The target is a YbaK/aminoacyl-tRNA synthetase-associated domain-containing protein from Eubacteriales.

Target sequence: MCEIMSDSSDEVIEKVSRLLNELDIDFKLYKHKEVFTIDDIDNLAIKFDGIYCKNLFLRNSKGDVHYLLIIKDSKKADLKRLAREIGSTRLSFASDEVLHEYLVLKPGSVTPFGLINDLNSEVVVLLDSDLVGLDKINFHPNINTATITVSYEGLNKFLKYRGNMVNIVKI

Starting minibinder sequence: GIKEVLQETYNAIKNYSKEAQKIINKGLKSLIGKYFIQYEPEDADLDIVEDMREDVREKFKDYPEILKLGEKLADEFEKEVKAAN

Here is the predicted structure of the unmutated complex.
């Protein structure tokens, strides 16, 4: 009964890139093959210039507060330490269904650009302080067949436009 | 290890109907994306391992052979979590 609505890959990419252009945010866009087959695991080392992030969509124990953690991929995403740092109960991954509900994203494609779908700006962004000031940070434009490179300045401009609460964390 | 279990799982999927293959592949892509692409075993603790096992059980409850392989995948994830900590 419930229909699964999905945009084509080009429509998903264009929605993000059009918004970035409207906000006068400089970015580079790369299209590539999907990275989810068993063979793709061997190819996970394909990287564009710039920093990659672990982007985790998390919830507290009750599941009534949701967080998007954006942290340099070279760092450990210690969820117990993070919970203590922000004063939260135990943090865990939100379900696939909740991820789709808030951000219209699939696991493996989590990205701050999914916040365009958080219409009420309810998700709390937890931003790694080590990302501040970086020139090139790579994110998926809501689909894992493309990558967009933006500066921290561009990311911050996008986040301010979205209006979600942003807490810079030192972890 | 993890790669070998994933290959075994992929091979087992081929024995199912096209409809079941779609469901199983969707679940497997979710598990890979969540626990191996945007997150890594060295980032995790045993609570996250248990979350993964629950996820495996929910996704593959109707497919006993695949469920067994998913539990093996969680076993391999747990080994790497323990080795990293």
């Amino acid at each position: 009964m419930c229909e699964i609505m999905s945009d084509s890959s080009d429509e998903v990419i264009e929605k993000v890139s059009r918004l970035l252009n409207e906000l006068d945010i400089d970015f580079k866009l790369y299209k590539h093959k999907e990275v989810f087959t068993i063979d793709d695991i061997d190819n996970l080392a394909i990287k564009f210039d710039g920093i990659y992030c672990k982007n985790l969509f998390l919830r507290n124990s009750k599941g009534d507060v949701h967080y998007l953690l954006i942290i340099k991929d070279s760092k450990k995403a210690d969820l117990k330490r993070l919970a203590r740092e922000i004063g939260s109960t135990r943090l865990s991954f939100a379900s696939d269904e909740v991820l789709h509900e808030y951000l219209v994203l699939k696991p493996g494609s989590v990205t701050p650009f999914g916040l365009i779908n958080d219409l009420n700006s309810e998700v709390v962004v937890l931003l790694d302080s080590d990302l501040v000031g970086l020139d090139k940070i790579n994110f998926h434009p809501n689909i894992n067949t493309a990558t967009i490179t933006v500066s921290y300045e561009g990311l911050n401009k996008f986040l301010k436009y979205r209006g979600n609460m942003v807490n810079i964390v030192k972890i | 290890g993890i790669k070998e279990v994933l290959q075994e799982t992929y091979n087992a999927i081929k024995n199912y109907s096209k409809e079941a293959q779609k469901i199983i592949n969707k679940g497997l892509k979710s598990l890979i994306g969540k626990y191996f692409i945007q997150y890594e075993p060295e980032d995790a603790d045993l609570d996250i391992v248990e979350d993964m096992r629950e996820d495996v059980r929910e996704k593959f409850k109707d497919y006993p052979e695949i469920l067994k392989l998913g539990e093996k995948l969680a076993d391999e994830f747990e080994k790497e979590v323990k080795a990293a900590n």

All structures and binding outcomes here are computed, and none has been measured.

## Candidate 1: Ser30Ile

What happens when Ser30, in the binder's second helix, becomes isoleucine?

Prediction: Ser30Ile is predicted to weaken binding greatly. In the starting design, the serine makes a hydrogen bond to the target's Asp96. With isoleucine, the binder can no longer be placed reliably on the target. A likely reason is that a small polar residue suits the neighboring carboxylate, while a branched hydrocarbon side chain offers it no partner. The edit is dropped.

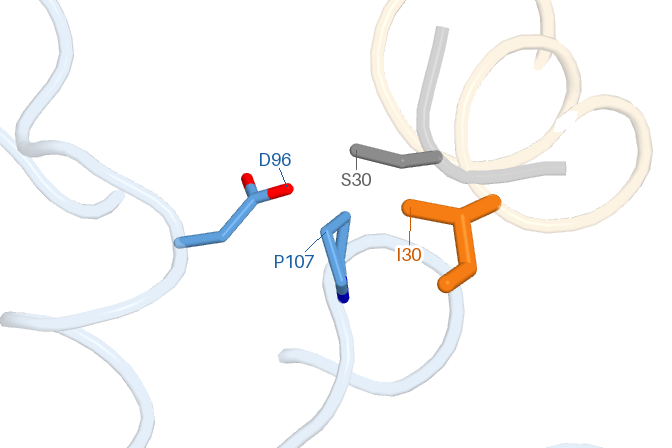
Ser30Ile, with the old side chain in gray, the new one in orange, and the target's Asp96 and Pro107 in blue. These views use one predicted model apiece and draw its polar contacts as dashes; the text goes by what most predictions agree on, which may be fewer bonds.

## Candidate 2: Asp51His

How does histidine fare in place of Asp51, in the binder's third helix?

Prediction: Asp51His is a far poorer predicted binder than the starting design, which stays in place. The aspartate only grazes the target's Ser92, yet replacing it leaves the model without a convincing bound arrangement. So light a contact does not explain so large an effect.

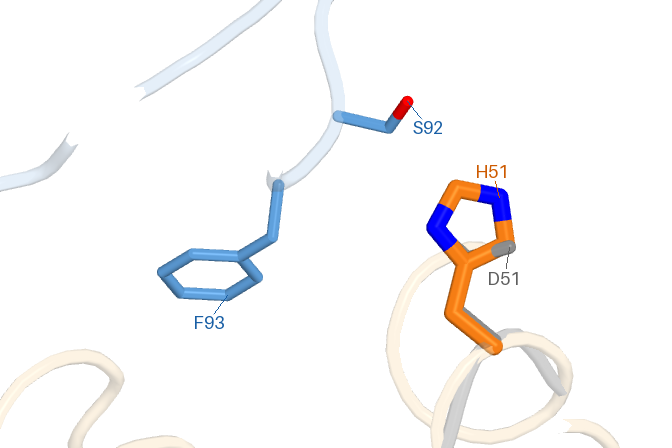
Asp51His, laid onto the earlier design's pose, with the target's Ser92 and Phe93.

## Candidate 3: Tyr35Ile

What does exchanging the aromatic Tyr35 for isoleucine do in the binder's second helix?

Prediction: Predicted affinity falls sharply with Tyr35Ile. The tyrosine rests against the target's Phe93, and without it the binder's position becomes uncertain. Isoleucine is hydrophobic too, but it probably lacks the reach and broad, flat face needed to meet that ring. The starting design remains the best design so far.

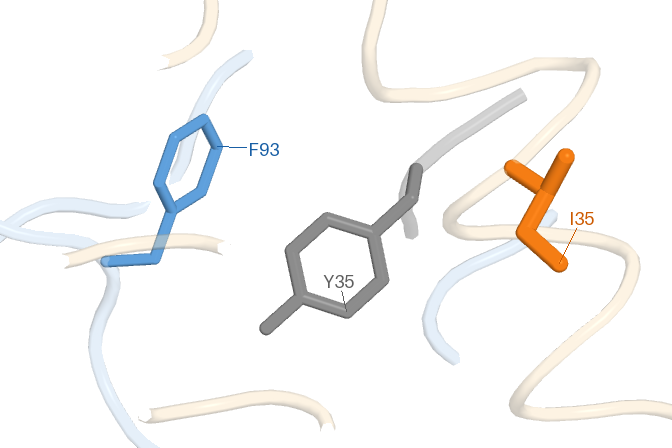
Tyr35Ile beside the target's Phe93.

## Candidate 4: Gly33Gln

What follows when Gly33, also in the binder's second helix, is given a glutamine side chain?

Prediction: Gly33Gln is predicted to bind worse, and it is not kept. The glycine lies in faint contact with the target's Phe36, Pro107 and Gly108, whereas the glutamine variant has no dependable placement. The helix may pass too close to these target loops to leave room for a long side chain.

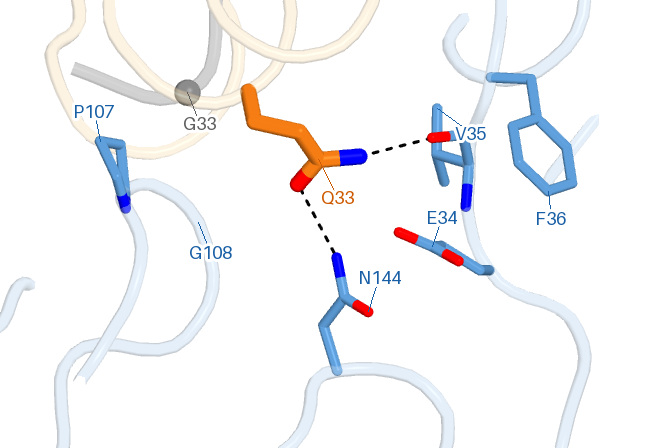
Gly33Gln among target residues including Phe36, Pro107 and Gly108.

## Candidate 5: Gln38Asp

How does the design respond when Gln38, in the binder's second helix, becomes a shorter, negatively charged aspartate?

Prediction: Gln38Asp is predicted to strengthen binding greatly. Both side chains sit against the target's Gly108 and Val110, but their hydrogen bonds differ. Glutamine bonds to the target backbone at Ser109 and Val110, while aspartate bonds to it at Gly108. Backbone NH groups in a loop often make a good home for a carboxylate, which may be the advantage here.

The surroundings shift too. The binder's Ile37 now meets the target's Gly108, and the binder's Glu40 gains a salt bridge to the target's Lys54, although the binder's Asp47 loses its salt bridge to the target's Arg90. This candidate becomes the best design so far.

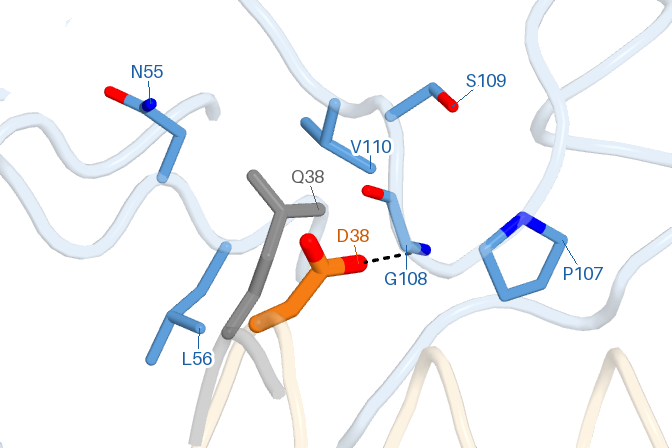
Gln38Asp with target residues including Gly108, Ser109 and Val110.

## Candidate 6: Asp51Glu

With Gln38Asp in place, what is the effect of lengthening the binder's Asp51 to glutamate?

Prediction: Asp51Glu is predicted to be very damaging. In the best design so far, Asp51 forms a salt bridge with the target's Arg90. Glutamate carries the same charge but loses that pairing and merely brushes the target's Ser92 and Phe93.

Elsewhere, the binder's Asp47 trades a backbone hydrogen bond to Arg90 for a salt bridge, the binder's Gly33 gains a backbone hydrogen bond with the target's Gly108, and the binder's Ile48 reaches the target's Phe93. These gains do not make up the difference. Since histidine also fares badly here, the position seems to favor aspartate's compact shape, and Asp51 stays.

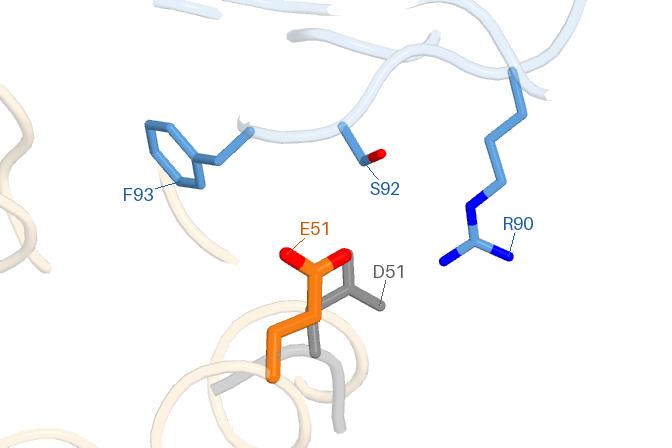
Asp51Glu with the target's Arg90, Ser92 and Phe93.

## Candidate 7: Leu6Ile

Does it matter if Leu6, in the binder's first helix, is swapped for its isomer isoleucine?

Prediction: Predicted affinity rises with Leu6Ile. Either residue makes hydrophobic contact with the target's Ile38, so the contacts alone do not account for the gain. Isoleucine branches closer to the backbone and may simply fit that surface more snugly. The best design so far now carries Leu6Ile/Gln38Asp.

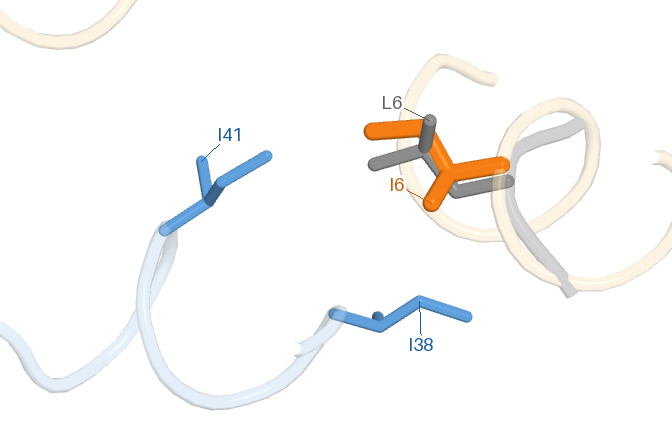
Leu6Ile near the target's Ile38 and Ile41.

## Candidate 8: Lys3Val

What if the charged Lys3, in the binder's first helix, becomes a small, nonpolar valine?

Prediction: Lys3Val leaves predicted binding about the same. The lysine forms a salt bridge with the target's Asp42. Valine gives that up and leans on the target's Ile38, while the binder's Lys29 picks up contact with the target's Phe36. The added packing may roughly repay the lost charge pair. The edit is not carried forward.

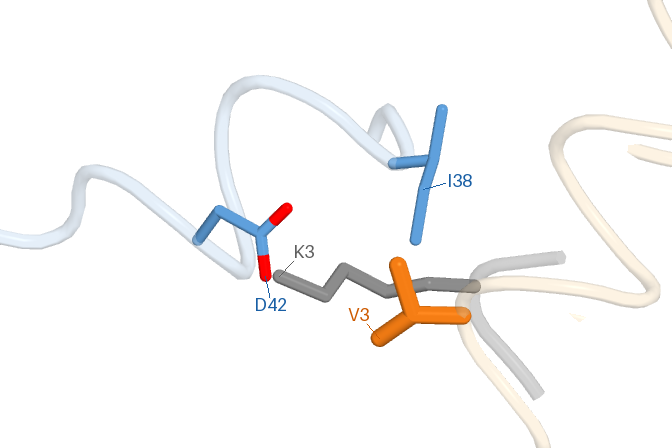
Lys3Val with the target's Ile38 and Asp42.

## Candidate 9: Asp38Asn

How does asparagine, similar in size but neutral, compare with the binder's Asp38?

Prediction: Asp38Asn is a poorer predicted binder than the best design so far. Aspartate's hydrogen bond to the target's Gly108 disappears, as does its packing against Gly108 and Val110, and asparagine only skims the target's Cys53, Lys54 and Leu56. The binder's Lys34, Ile37 and Glu40 also lose their packing against the target's Pro107, Gly108 and Lys54, respectively.

Both neutral amides, glutamine and asparagine, trail aspartate here. That suggests the negative charge matters and a short side chain alone is not enough. Asp38 is retained.

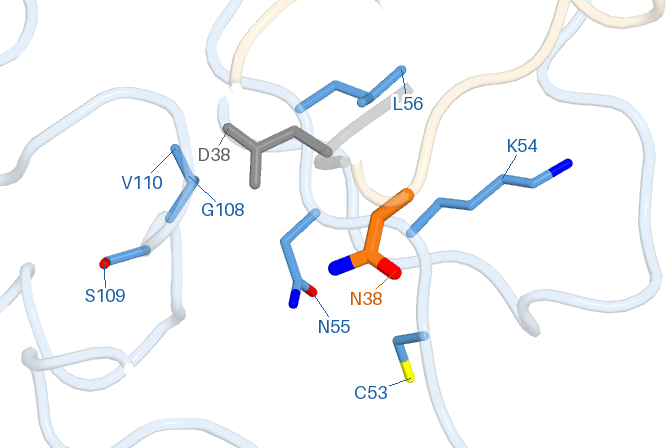
Asp38Asn with the target's Cys53 to Leu56 and Gly108 to Val110.

## Candidate 10: Ile48His

What does histidine do in place of Ile48, in the binder's third helix?

Prediction: Ile48His is predicted to bind much worse, and it is set aside. The isoleucine makes only glancing contact with the target's Leu79 and Arg90. Histidine settles against Leu79, as does the binder's Tyr39. The binder's Tyr10 also gains contact with the target's Ile38, and the binder's Asp47 gains a salt bridge to Arg90.

These added contacts do not explain the decline. One possibility is that a polar ring is costly in a spot suited to a hydrocarbon side chain.

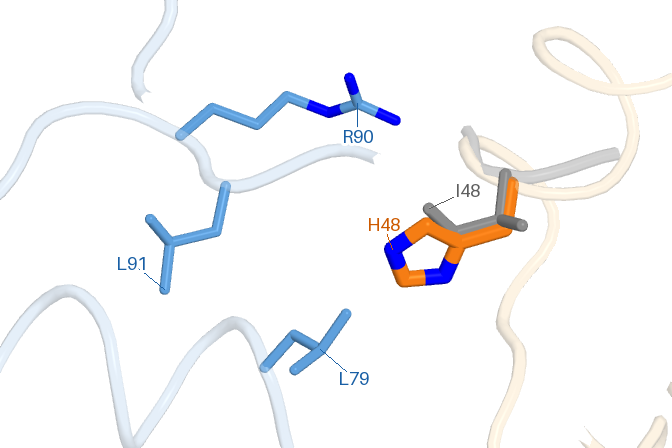
Ile48His alongside the target's Leu79, Arg90 and Leu91.

## Candidate 11: Tyr39Met

What happens when Tyr39, in the loop after the binder's second helix, becomes methionine?

Prediction: Tyr39Met is predicted to be advantageous. Methionine keeps the tyrosine's partners, the target's Leu56 and Phe93, and its flexible, nonpolar chain may adapt to this hydrophobic patch better than a rigid ring does.

Nearby, the salt bridge to the target's Lys54 passes from the binder's Glu40 to its Glu42. The binder's Tyr10 gains contact with the target's Ile38, while the binder's Asp47 loses a salt bridge to the target's Lys80. The binder's Asp55 also no longer sits close to the target's Asp96, which may ease repulsion. The best design so far becomes Leu6Ile/Gln38Asp/Tyr39Met.

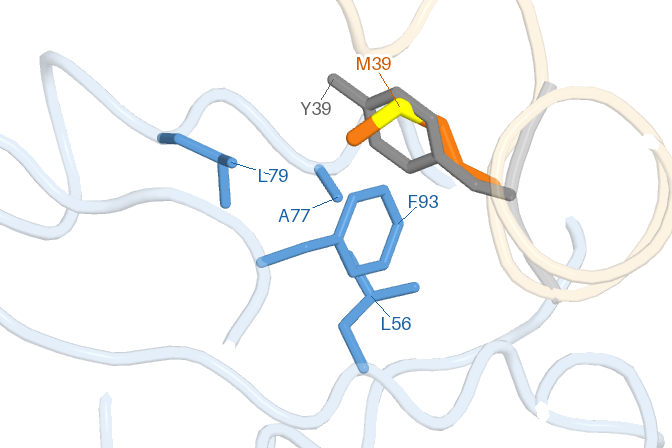
Tyr39Met with the target's Leu56, Ala77, Leu79 and Phe93.

## Candidate 12: Gln7Asn

What comes of shortening Gln7, in the binder's first helix, to asparagine?

Prediction: Gln7Asn is predicted to be tolerated, with essentially no change in binding. Glutamine only just reaches the target's Asp39, and asparagine has no consistent contact with the target. There is probably little to lose from such a marginal interaction. The best design so far keeps Gln7.

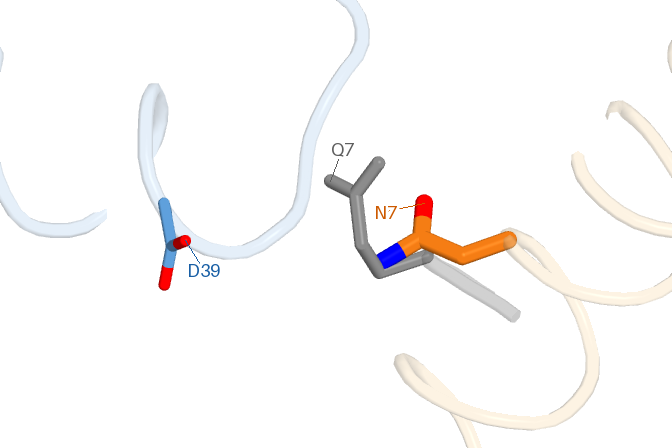
Gln7Asn and the target's Asp39.

## Candidate 13: Ile48Asp

How does a negatively charged aspartate fare in place of the binder's Ile48?

Prediction: With Ile48Asp, predicted affinity falls steeply. In the best design so far, the isoleucine lightly touches the target's Leu79, Arg90, Leu91 and Ser92. Aspartate forms a salt bridge with Arg90, and the binder's Lys29 gains contact with the target's Phe36. However, the binder's Tyr10 and Ile37 lose their packing against the target's Ile38 and Phe36, respectively.

Histidine and aspartate both make a firmer contact here, and both do far worse. Isoleucine's nonpolar bulk may help seat the third helix in a way that neither polar residue can, so a new salt bridge need not mean a better design. Ile48 stays.

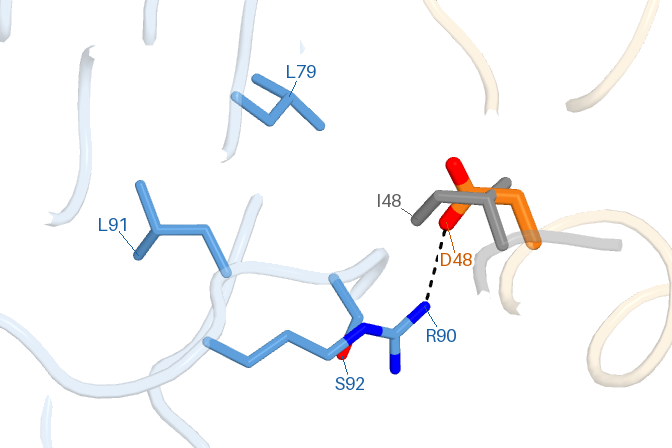
Ile48Asp with the target's Leu79, Arg90, Leu91 and Ser92.

## Candidate 14: Gln7Met

What if the binder's Gln7 becomes methionine, similar in length but nonpolar?

Prediction: Gln7Met is predicted to bind about as well as the best design so far, and it is not adopted. The slight contact with the target's Asp39 goes, and methionine finds no lasting partner. The binder's Asn85 also loses its hydrogen bond to the target's Lys76, at no apparent cost. Together with the asparagine result, this suggests that position 7 contributes little.

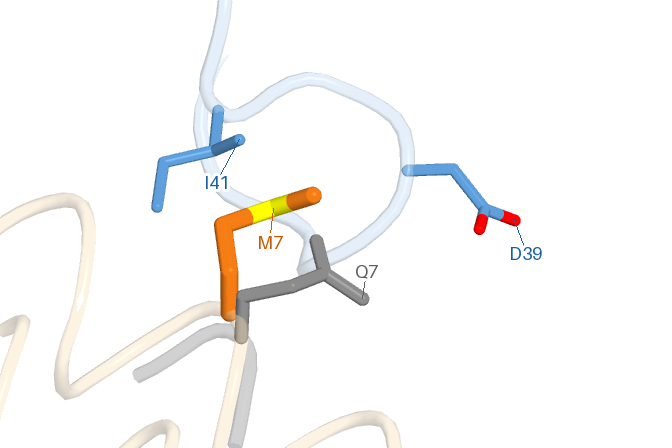
Gln7Met with the target's Asp39 and Ile41.

## Candidate 15: Glu42Asp

How does shortening Glu42 to aspartate affect the design, in the loop between the binder's second and third helices?

Prediction: Predicted affinity holds roughly steady with Glu42Asp. Either acid forms a salt bridge with the target's Lys54. The binder's loop and the long lysine side chain can probably adjust to the difference in reach, in contrast to the length sensitivity at binder position 51. Glu42 is kept.

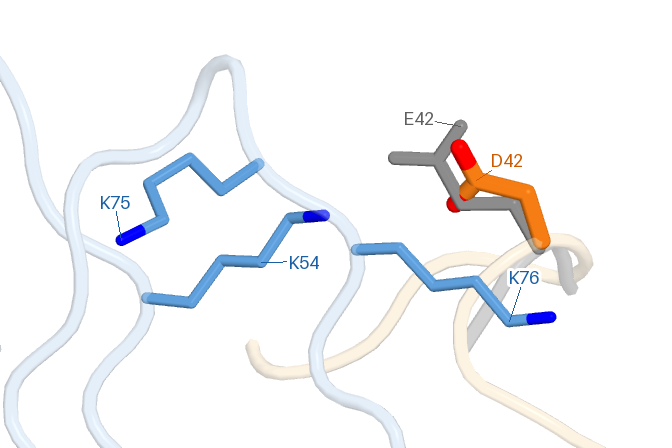
Glu42Asp with the target's Lys54, Lys75 and Lys76.

## The overall design

The best design overall is candidate 11, Leu6Ile/Gln38Asp/Tyr39Met. It is predicted to bind far better than the starting design, and its interface is modelled with confidence.

Final sequence: GIKEVIQETYNAIKNYSKEAQKIINKGLKSLIGKYFIDMEPEDADLDIVEDMREDVREKFKDYPEILKLGEKLADEFEKEVKAAN

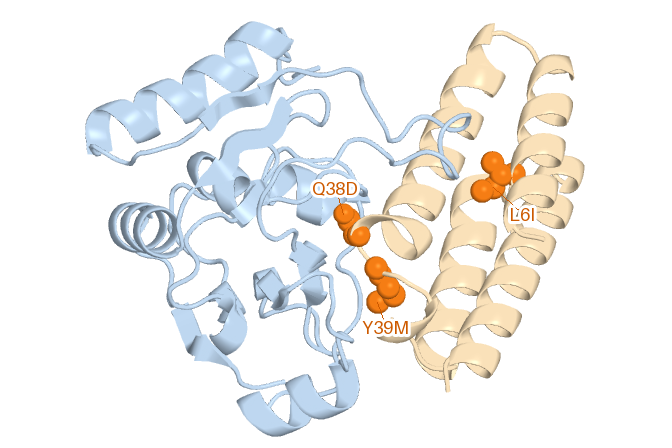
The whole final complex, with the target in pale blue, the binder in pale orange, and the side chains that differ from the start as orange spheres.

## What this target wants from a binder

The predictions favor aspartate at binder position 38, against the target's Gly108 to Val110 loop, and at binder position 51, opposite the target's Arg90. They also favor well-fitted hydrophobic side chains: the binder's Tyr35 on the target's Phe93, its Met39 on the target's Leu56 and Phe93, and its Ile6 on the target's Ile38. The binder's Ser30, which bonds to the target's Asp96, appears worth keeping, as do its Gly33 and Ile48 despite their light contacts.

Complementary charges complete the modelled interface. The binder's Glu42 and Asp43 pair with the target's Lys54, its Asp45 with the target's Lys80, and its Lys34 and Lys59 with the target's Asp96. Of these binder positions, only 42 is varied, and either acid serves there. Binder positions 3 and 7 also tolerate the replacements tried.

The predictions argue against a neutral amide at binder position 38, a larger residue at 51, a polar or charged one at 48, a long side chain at 33, and isoleucine in place of Ser30 or Tyr35.